Scientist: The starting design is a nanobody against a bacterial PIN domain protein.

The target is: MLIYLDNCCFNRPFDNQSQLKIEVESKAKLLIQAKILNKEYELCWSYMLDYENSINPFTDRKNRISKWKQLSSVNCDKKNKAIIEISKGLLEKGLKIKDSVHVACAIYCKCEYFITTDMGILNKKVDDIKIVDPLEFIRRENL

The nanobody is: QVQLVESGGGLVQPGRSLRLSCAASGYTLRGSEVAWYRQAPGKQRELVASIFGDDLTDYADSVKGRFTISRDNGKNTVYLQMNSLKPEDTAVYYCNVEDINYWGQGTQVTVSS

Predicted structure:
């Protein structure tokens, strides 16, 4: 199974103040990451994830995210006309401009799931790929 | 030092046009996401248009077909061409570099008969 993780899904699970929802969501992220490490899921990478990491001001986060790139098995490593046309269609559905590129890369690479915690993406009707938060992914895959 | 300087605002009659400029120094705009926002008195700041790279643009529904965002990488400048201006377009217009969340000081646009 090929999956695409939005940048927010690479965050450390132990932030300051934890609420129950944040704690359960963090555990779901860790389980998904463990499945990737065990090669039970294939990770999709993209030039848009590279771009987001390139502008990350936190060196320790930048380095951790770069290690995840090394574990990817599919890399959409440069933009092309097909990705841009998919992105334009997603903009019409109300996604923010960078979010549209992330989702377009996942669709282009034929990912089964796009996993995100961003409600701006989750609340949109995108039919070409399954867009879920980490908890919904766990539920759908019976993990 | 990052600086964003907006210019081109003013007082115009309805139906007229203005072109706003956002010139950057201390930061290269090429490839970045740059947006125009506006804030009318007593209203929340709202997105007007954004451009990412050279090939993706997005517009608020209220300005689609009338406003055009563009970029000149040689001048390190982003433009907002505002045609068919309406009194509802009256606001302070701000340039924002989304990647670093940096804002200009704003330029006033007033559309009044």
């Amino acid at each position: 199974m090929l999956i695409y993780l939005d940048n927010c899904c690479f965050n450390r699970p132990f932030d300051n103040q934890s609420q129950l929802k944040i704690e359960v969501e963090s555990k779901a992220k860790l389980l998904i990451q463990a499945k990737i490490l065990n090669k039970e899921y294939e990770l999709c990478w993209s030039y848009m994830l590279d771009y987001e990491n390139s502008i990350n001001p936190f060196t320790d986060r930048k380095n951790r995210i770069s290690k995840w790139k090394q574990l990817s098995s599919v890399n959409c490593d440069k933009k092309n006309k097909a990705i841009i046309e998919i992105s334009k269609g997603l903009l019409e559905k109300g996604l923010k401009i960078k979010d549209s590129v992330h989702v377009a890369c996942a669709i282009y690479c034929k990912c089964e799931y796009f996993i995100t915690t961003d409600m701006g993406i989750l609340n949109k009707k995108v039919d070409d790929i399954k867009i879920v938060d980490p908890l919904e992914f766990i539920r759908r895959e019976n993990l | 030092q990052v600086q964003l300087v907006e210019s081109g605002g003013g007082l115009v009659q309805p139906g007229r046009s203005l072109r706003l400029s956002c010139a950057a120094s201390g930061y290269t705009l090429r490839g970045s996401e740059v947006a125009w926002y506006r804030q009318a008195p007593g209203k929340q700041r709202e997105l007007v248009a954004s451009i990412f790279g050279d090939d993706l643009t997005d517009y608020a529904d209220s300005v689609k077909g009338r406003f055009t965002i563009s970029r000149d990488n040689g001048k390190n400048t982003v433009y907002l061409q505002m045609n068919s201006l309406k009194p509802e377009d009256t606001a302070v217009y701000y340039c924002n570099v989304e990647d670093i969340n940096y804002w200009g000081q704003g330029t006033q646009v007033t559309v009044s008969s």

How does it sit?

Colleague: Numbering each chain sequentially, the binder's CDR2 loop lies against target helices, with its F52 and L56 on largely hydrophobic surface. Binder D55 forms a salt bridge with K79 in a target loop, while E33 in CDR1 and D99 in CDR3 both pair with target K98. All structures and outcomes here are computed, not measured.

Scientist: Binder S50 grazes target I97, and F52 rests against target M48, Y51, I97, K98 and V101. Should I expect S to G at position 50 with F to S at position 52 to boost binding?

Colleague: No, expect a steep decline. No reliable pose emerges, probably because serine cannot fill the ring's place, though glycine may contribute.

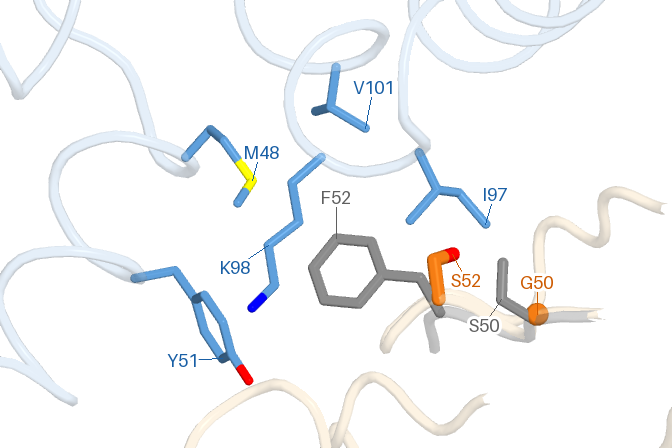
Binder F to S at position 52 and S to G at position 50 near target Y51 and I97, with old side chains gray, new ones orange and target residues blue. Here and below, any dashes link polar atoms that lie close in one sampled model; only those that persist from model to model count as bonds in the text.

Scientist: Binder G31 brushes target Y51, while L56 nestles among target I84, S87, K88 and I97. Does G to T at position 31 with L to F at position 56 weaken or strengthen the grip?

Colleague: It greatly weakens the predicted grip, leaving the pose uncertain. Phenylalanine may be too bulky for leucine's niche.

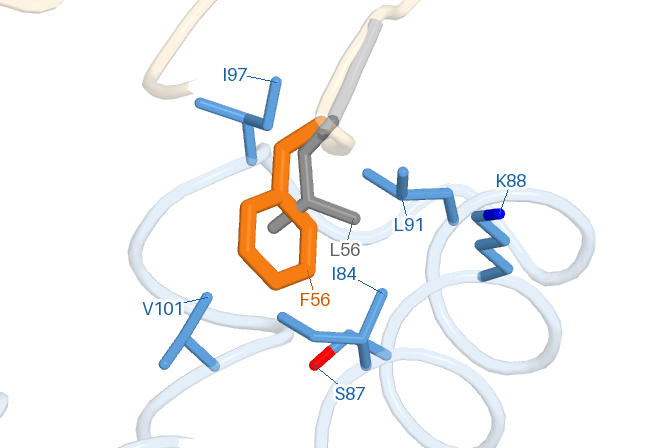
L to F at position 56, near target I84, S87, K88 and I97.

Scientist: Binder I51, beside F52, just reaches target I97. Is I to R at position 51 with F to P at position 52 better, worse or the same?

Colleague: Far worse in the prediction, with no dependable pose. Proline removes the aromatic ring, and either mutation could distort CDR2.

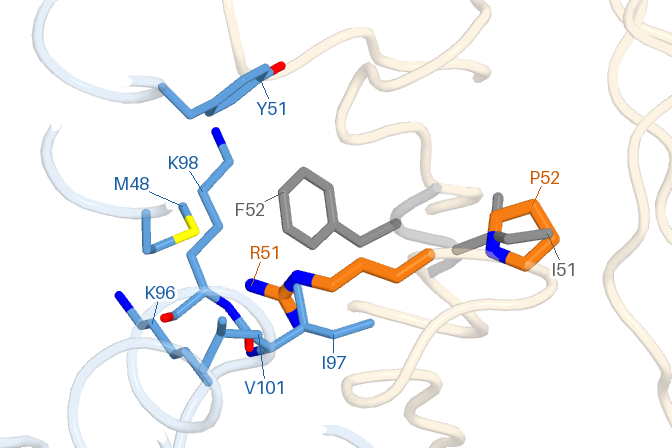
F to P at position 52 and I to R at position 51, near target M48, Y51 and I97.

Scientist: Binder S32 skims target Y51, and D55 meets target K79 and I84. Where does S to R at position 32 with D to L at position 55 stand against the template, our best design so far?

Colleague: Far behind, as modelled, and without a trustworthy pose. Leucine cannot form the salt bridge, and arginine may crowd the interface.

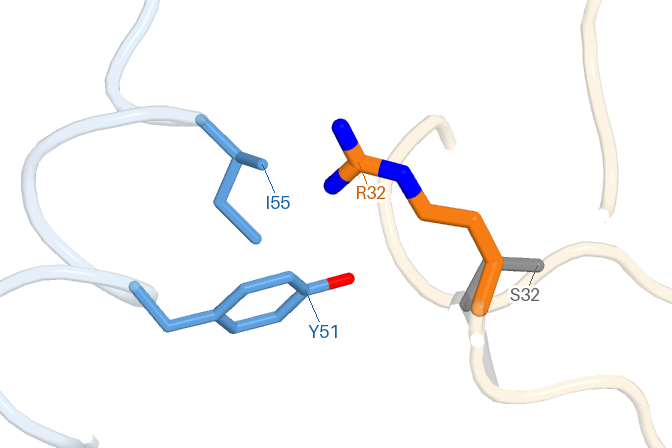
S to R at position 32, near target Y51 and I55.

Scientist: Binder E33 and F52 both lean on target I97 and K98. What's the verdict on E to V at position 33 with F to I at position 52?

Colleague: Unfavorable, with much weaker predicted binding and no clear placement. Hydrophobicity alone may not replace a flat ring.

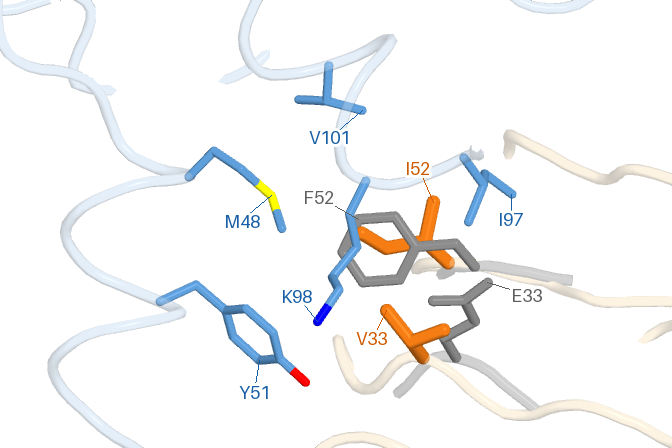
F to I at position 52 and E to V at position 33, near target Y51, I97 and K98.

Scientist: Should I worry about S to A at position 32, by target Y51, with D to S at position 55, which pairs with target K79?

Colleague: Yes, binding is predicted to worsen. Binder A32 still skims target Y51, but S55 loses the salt bridge and hardly reaches target I84. Binder D54 takes over the pairing, apparently without making up the loss.

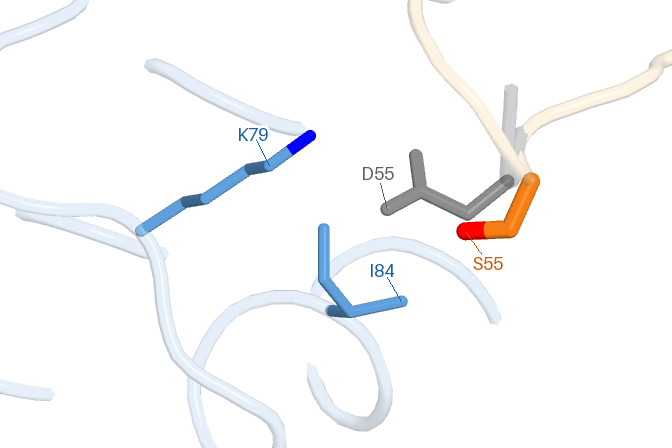
D to S at position 55, near target K79 and I84.

Scientist: Binder F52 and L56 share target I97. Should I expect a boost from F to P at position 52 with L to Y at position 56?

Colleague: No, expect a large drop. The pose is unresolved, plausibly because two hydrophobic contacts change shape at once.

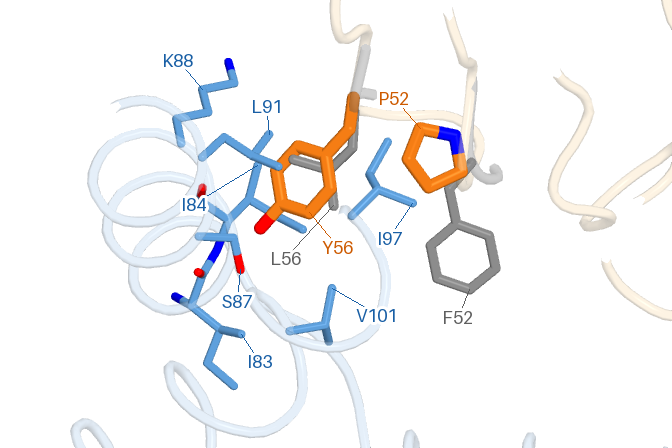
L to Y at position 56 and F to P at position 52, near target I84, L91 and I97.

Scientist: Binder G31 borders target Y51, and D58 rests on target L91. Does G to N at position 31 with D to N at position 58 loosen or tighten the hold?

Colleague: It loosens the predicted hold. Binder N31 gains a backbone hydrogen bond to target Y51, but N58 has no stable contact and E33 loses its salt bridge with target K98. Those losses seem to outweigh the gain.

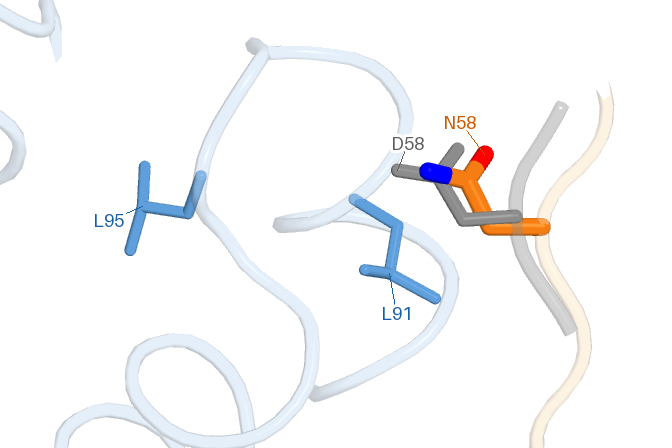
D to N at position 58, near target L91 and L95.

Scientist: Binder F52 covers the hydrophobic patch, while D99 hydrogen-bonds to target Y51 and meets target I55 and K98. Is F to L at position 52 with D to E at position 99 better, worse or the same?

Colleague: Much worse, by prediction, with no credible pose. Losing the ring is the likelier cause, although this variant cannot separate the mutations.

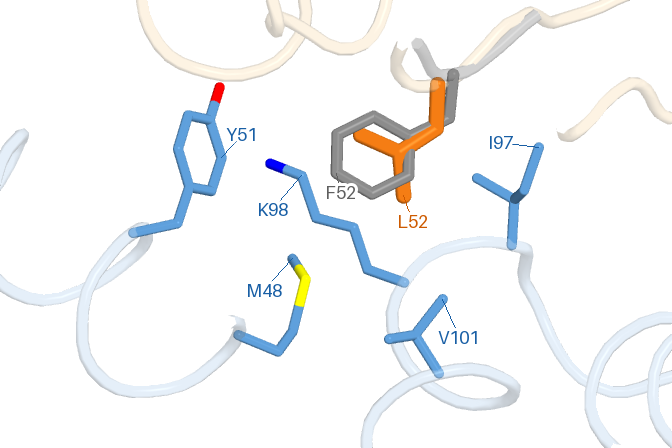
F to L at position 52, near target M48, Y51 and V101.

Scientist: Binder G31 grazes target Y51, and E33 contacts target I97 and K98. Where does G to D at position 31 with E to L at position 33 stand?

Colleague: Ahead in predicted binding, so both mutations enter the template. Binder D31 still only grazes target Y51, while L33 makes a backbone hydrogen bond to that tyrosine and lies against target K98. That lysine now pairs with binder E98 instead of E33 and D99, and loses contact with F52. Binder D58 also reaches target I97. Leucine may suit this partly hydrophobic spot while another acid handles the charge, but neither mutation is tested alone.

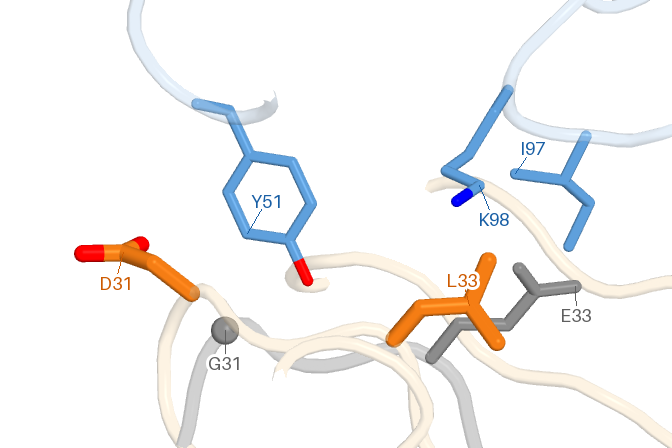
E to L at position 33 and G to D at position 31, near target Y51, I97 and K98.

Scientist: On this template, D31 borders target Y51 and D55 meets target K79 and I84. What's the verdict on D to M at position 31 with D to E at position 55?

Colleague: Very unfavorable for predicted binding. Both new residues keep the old contacts, including the salt bridge, so those don't explain it.

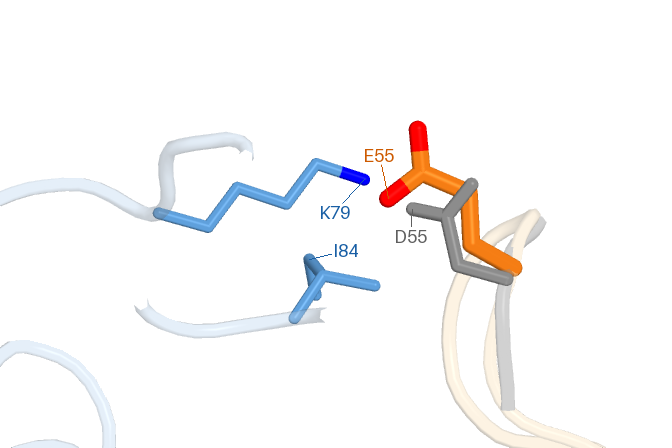
D to E at position 55, near target K79 and I84.

Scientist: Could S to L at position 50, beside target I97, with D to N at position 55, the partner of target K79, wreck binding?

Colleague: Yes, predicted binding falls sharply, and no pose is convincing. Asparagine lacks the charge, and leucine may not fit serine's space.

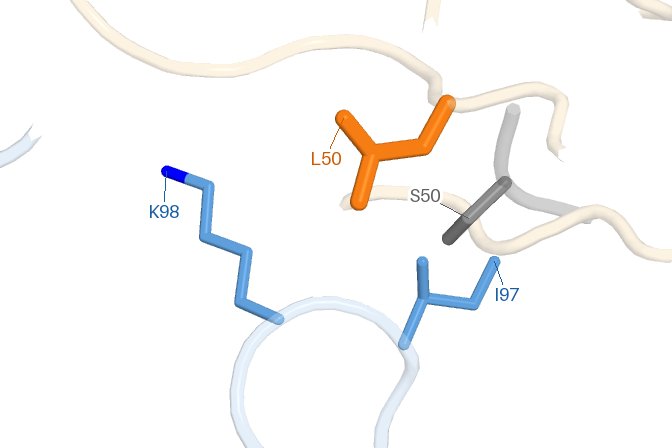
S to L at position 50, near target I97 and K98.

Scientist: Binder L56 now sits against target I84, S87 and I97, and T57 brushes target L91 and I97. Should L to K at position 56 with T to E at position 57 help?

Colleague: No, expect a severe decline, with no settled pose. Burying charges against these hydrophobic residues is probably costly.

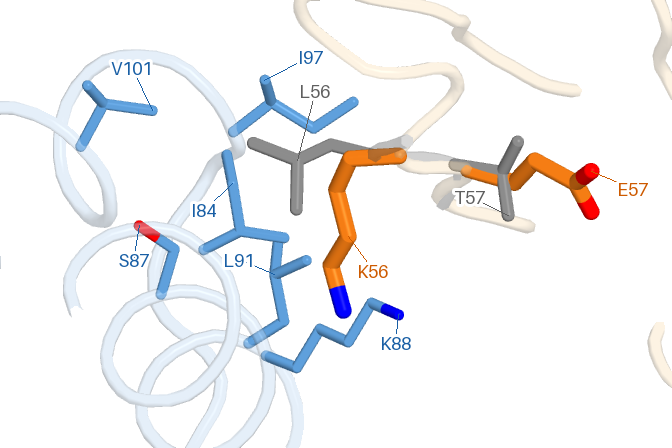
L to K at position 56 and T to E at position 57, near target I84, L91 and I97.

Scientist: Binder L56 has those same neighbors, and D99 rests on target Y51 and I55. Does L to N at position 56 with D to S at position 99 weaken or strengthen binding?

Colleague: It weakens modelled binding greatly, and placement is unreliable. Polar asparagine and small serine may both give up packing.

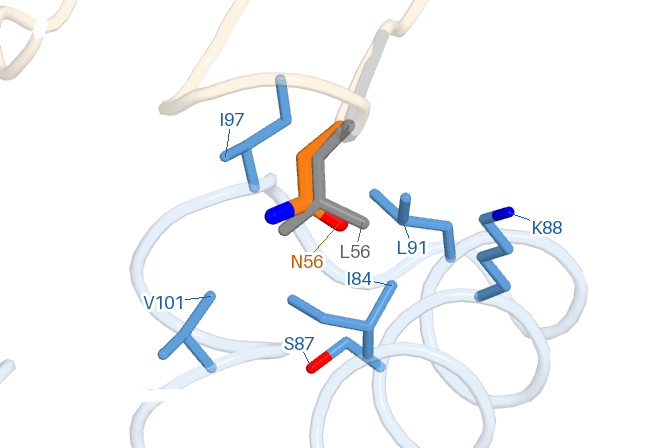
L to N at position 56, near target I84, S87 and I97.

Scientist: Take S to D at position 50, by target I97, with D to F at position 99, against target Y51 and I55. Better, worse or the same?

Colleague: Far worse, as computed, without a firm pose. Aspartate may bury a charge, or phenylalanine may crowd the target helix.

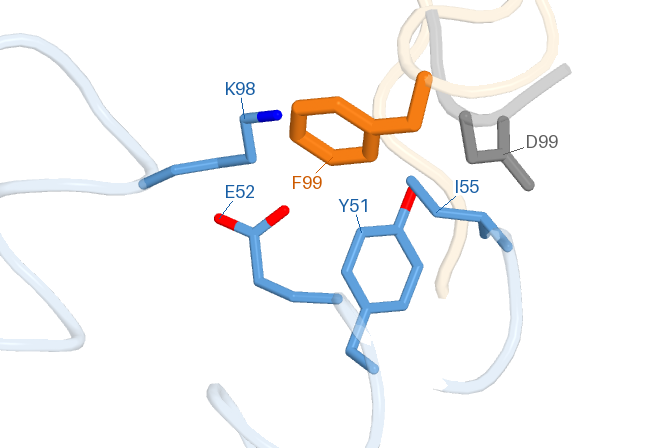
D to F at position 99, near target Y51, E52, I55 and K98.

Scientist: Binder S32 skims target Y51, and D99 lies on target Y51 and I55. Where does S to G at position 32 with D to E at position 99 stand?

Colleague: Ahead in the prediction, so this becomes the template. Both positions keep their contacts, and binder D54 gains a salt bridge with target K79. Glycine's flexibility or glutamate's reach may let the loops settle better. The same glutamate accompanies leucine at position 52 in an earlier variant, which points further to the missing ring in that decline.

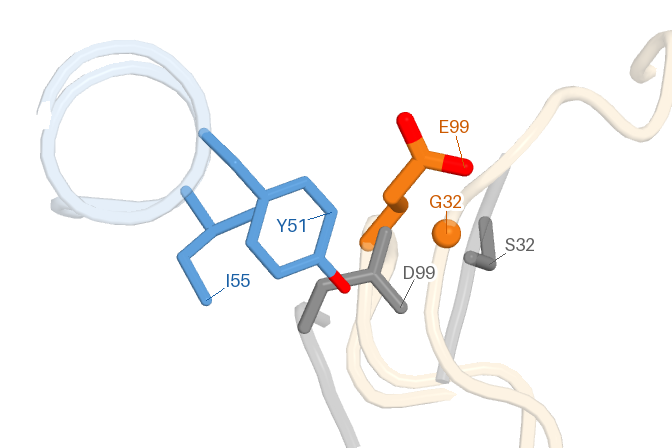
D to E at position 99 and S to G at position 32, near target Y51 and I55.

Scientist: Here binder L56 meets target I84, S87, K88 and L91, while T57 grazes target L91 and I97. What's the verdict on L to T at position 56 with T to D at position 57?

Colleague: Unfavorable, with far weaker expected binding and an uncertain pose. Threonine probably underfills the niche, and aspartate brings charge near hydrophobic surface.

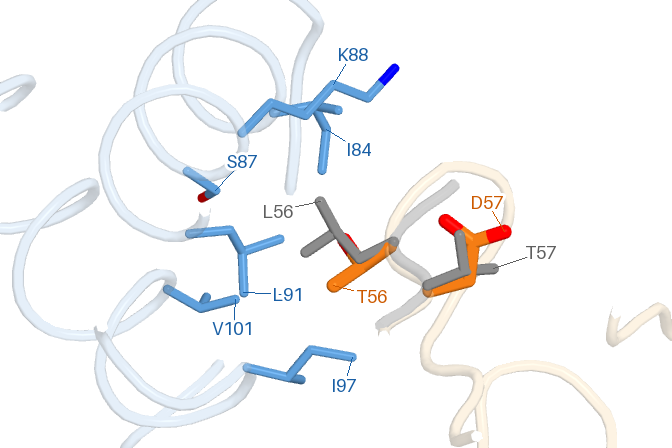
L to T at position 56 and T to D at position 57, near target I84, K88 and L91.

Scientist: Binder G32 brushes target Y51. Binder E98 hydrogen-bonds to that tyrosine, touches target I55 and pairs with target K98. Should I worry about G to E at position 32 with E to R at position 98?

Colleague: Yes, binding is predicted to suffer badly, with no reliable pose. Arginine may repel the target lysine, and glutamate may crowd glycine's spot.

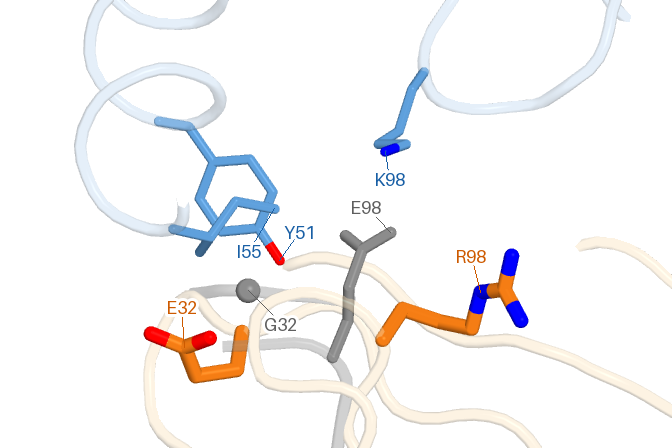
E to R at position 98 and G to E at position 32, near target Y51, I55 and K98.

Scientist: Which design comes out best overall?

Colleague: The one carrying D31, G32, L33 and E99. It is predicted to bind better than the start, with moderate confidence in its interface.

Its sequence is: QVQLVESGGGLVQPGRSLRLSCAASGYTLRDGLVAWYRQAPGKQRELVASIFGDDLTDYADSVKGRFTISRDNGKNTVYLQMNSLKPEDTAVYYCNVEEINYWGQGTQVTVSS

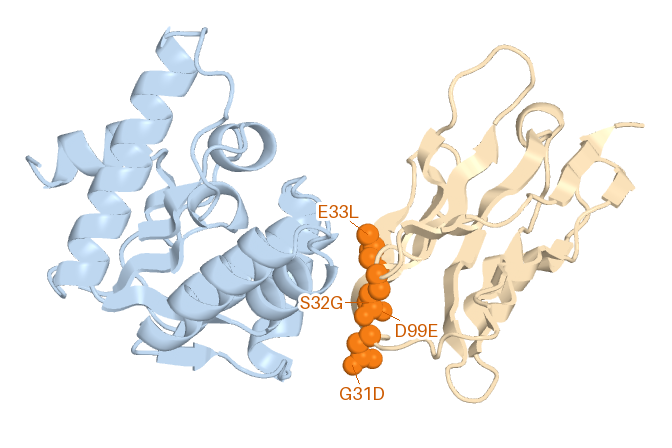
The final complex, with the target pale blue, the binder pale orange and side chains that differ from the start as orange spheres.

Scientist: So what does this target want from a binder?

Colleague: The predictions favor a hydrophobic center bordered by acids. Keep aromatic F52 against target M48, Y51, I97 and V101, and aliphatic L56 against the helix bearing target I84 and L91. Binder L33 adds packing against target I97 and a backbone hydrogen bond to target Y51.

Around them, binder D54 and D55 pair with target K79, and binder E98 with target K98. Binder D58 rests on target L91 and I97, and binder E99 on target Y51 and I55, while G32 stays small.

Avoid replacing binder F52, L56 or D55, even with similar residues, since every such variant is predicted to bind worse. Be wary, too, of changing binder S50, adding charge at position 57 or reversing it at position 98. All mutations come in pairs, so these preferences for single positions remain inferences.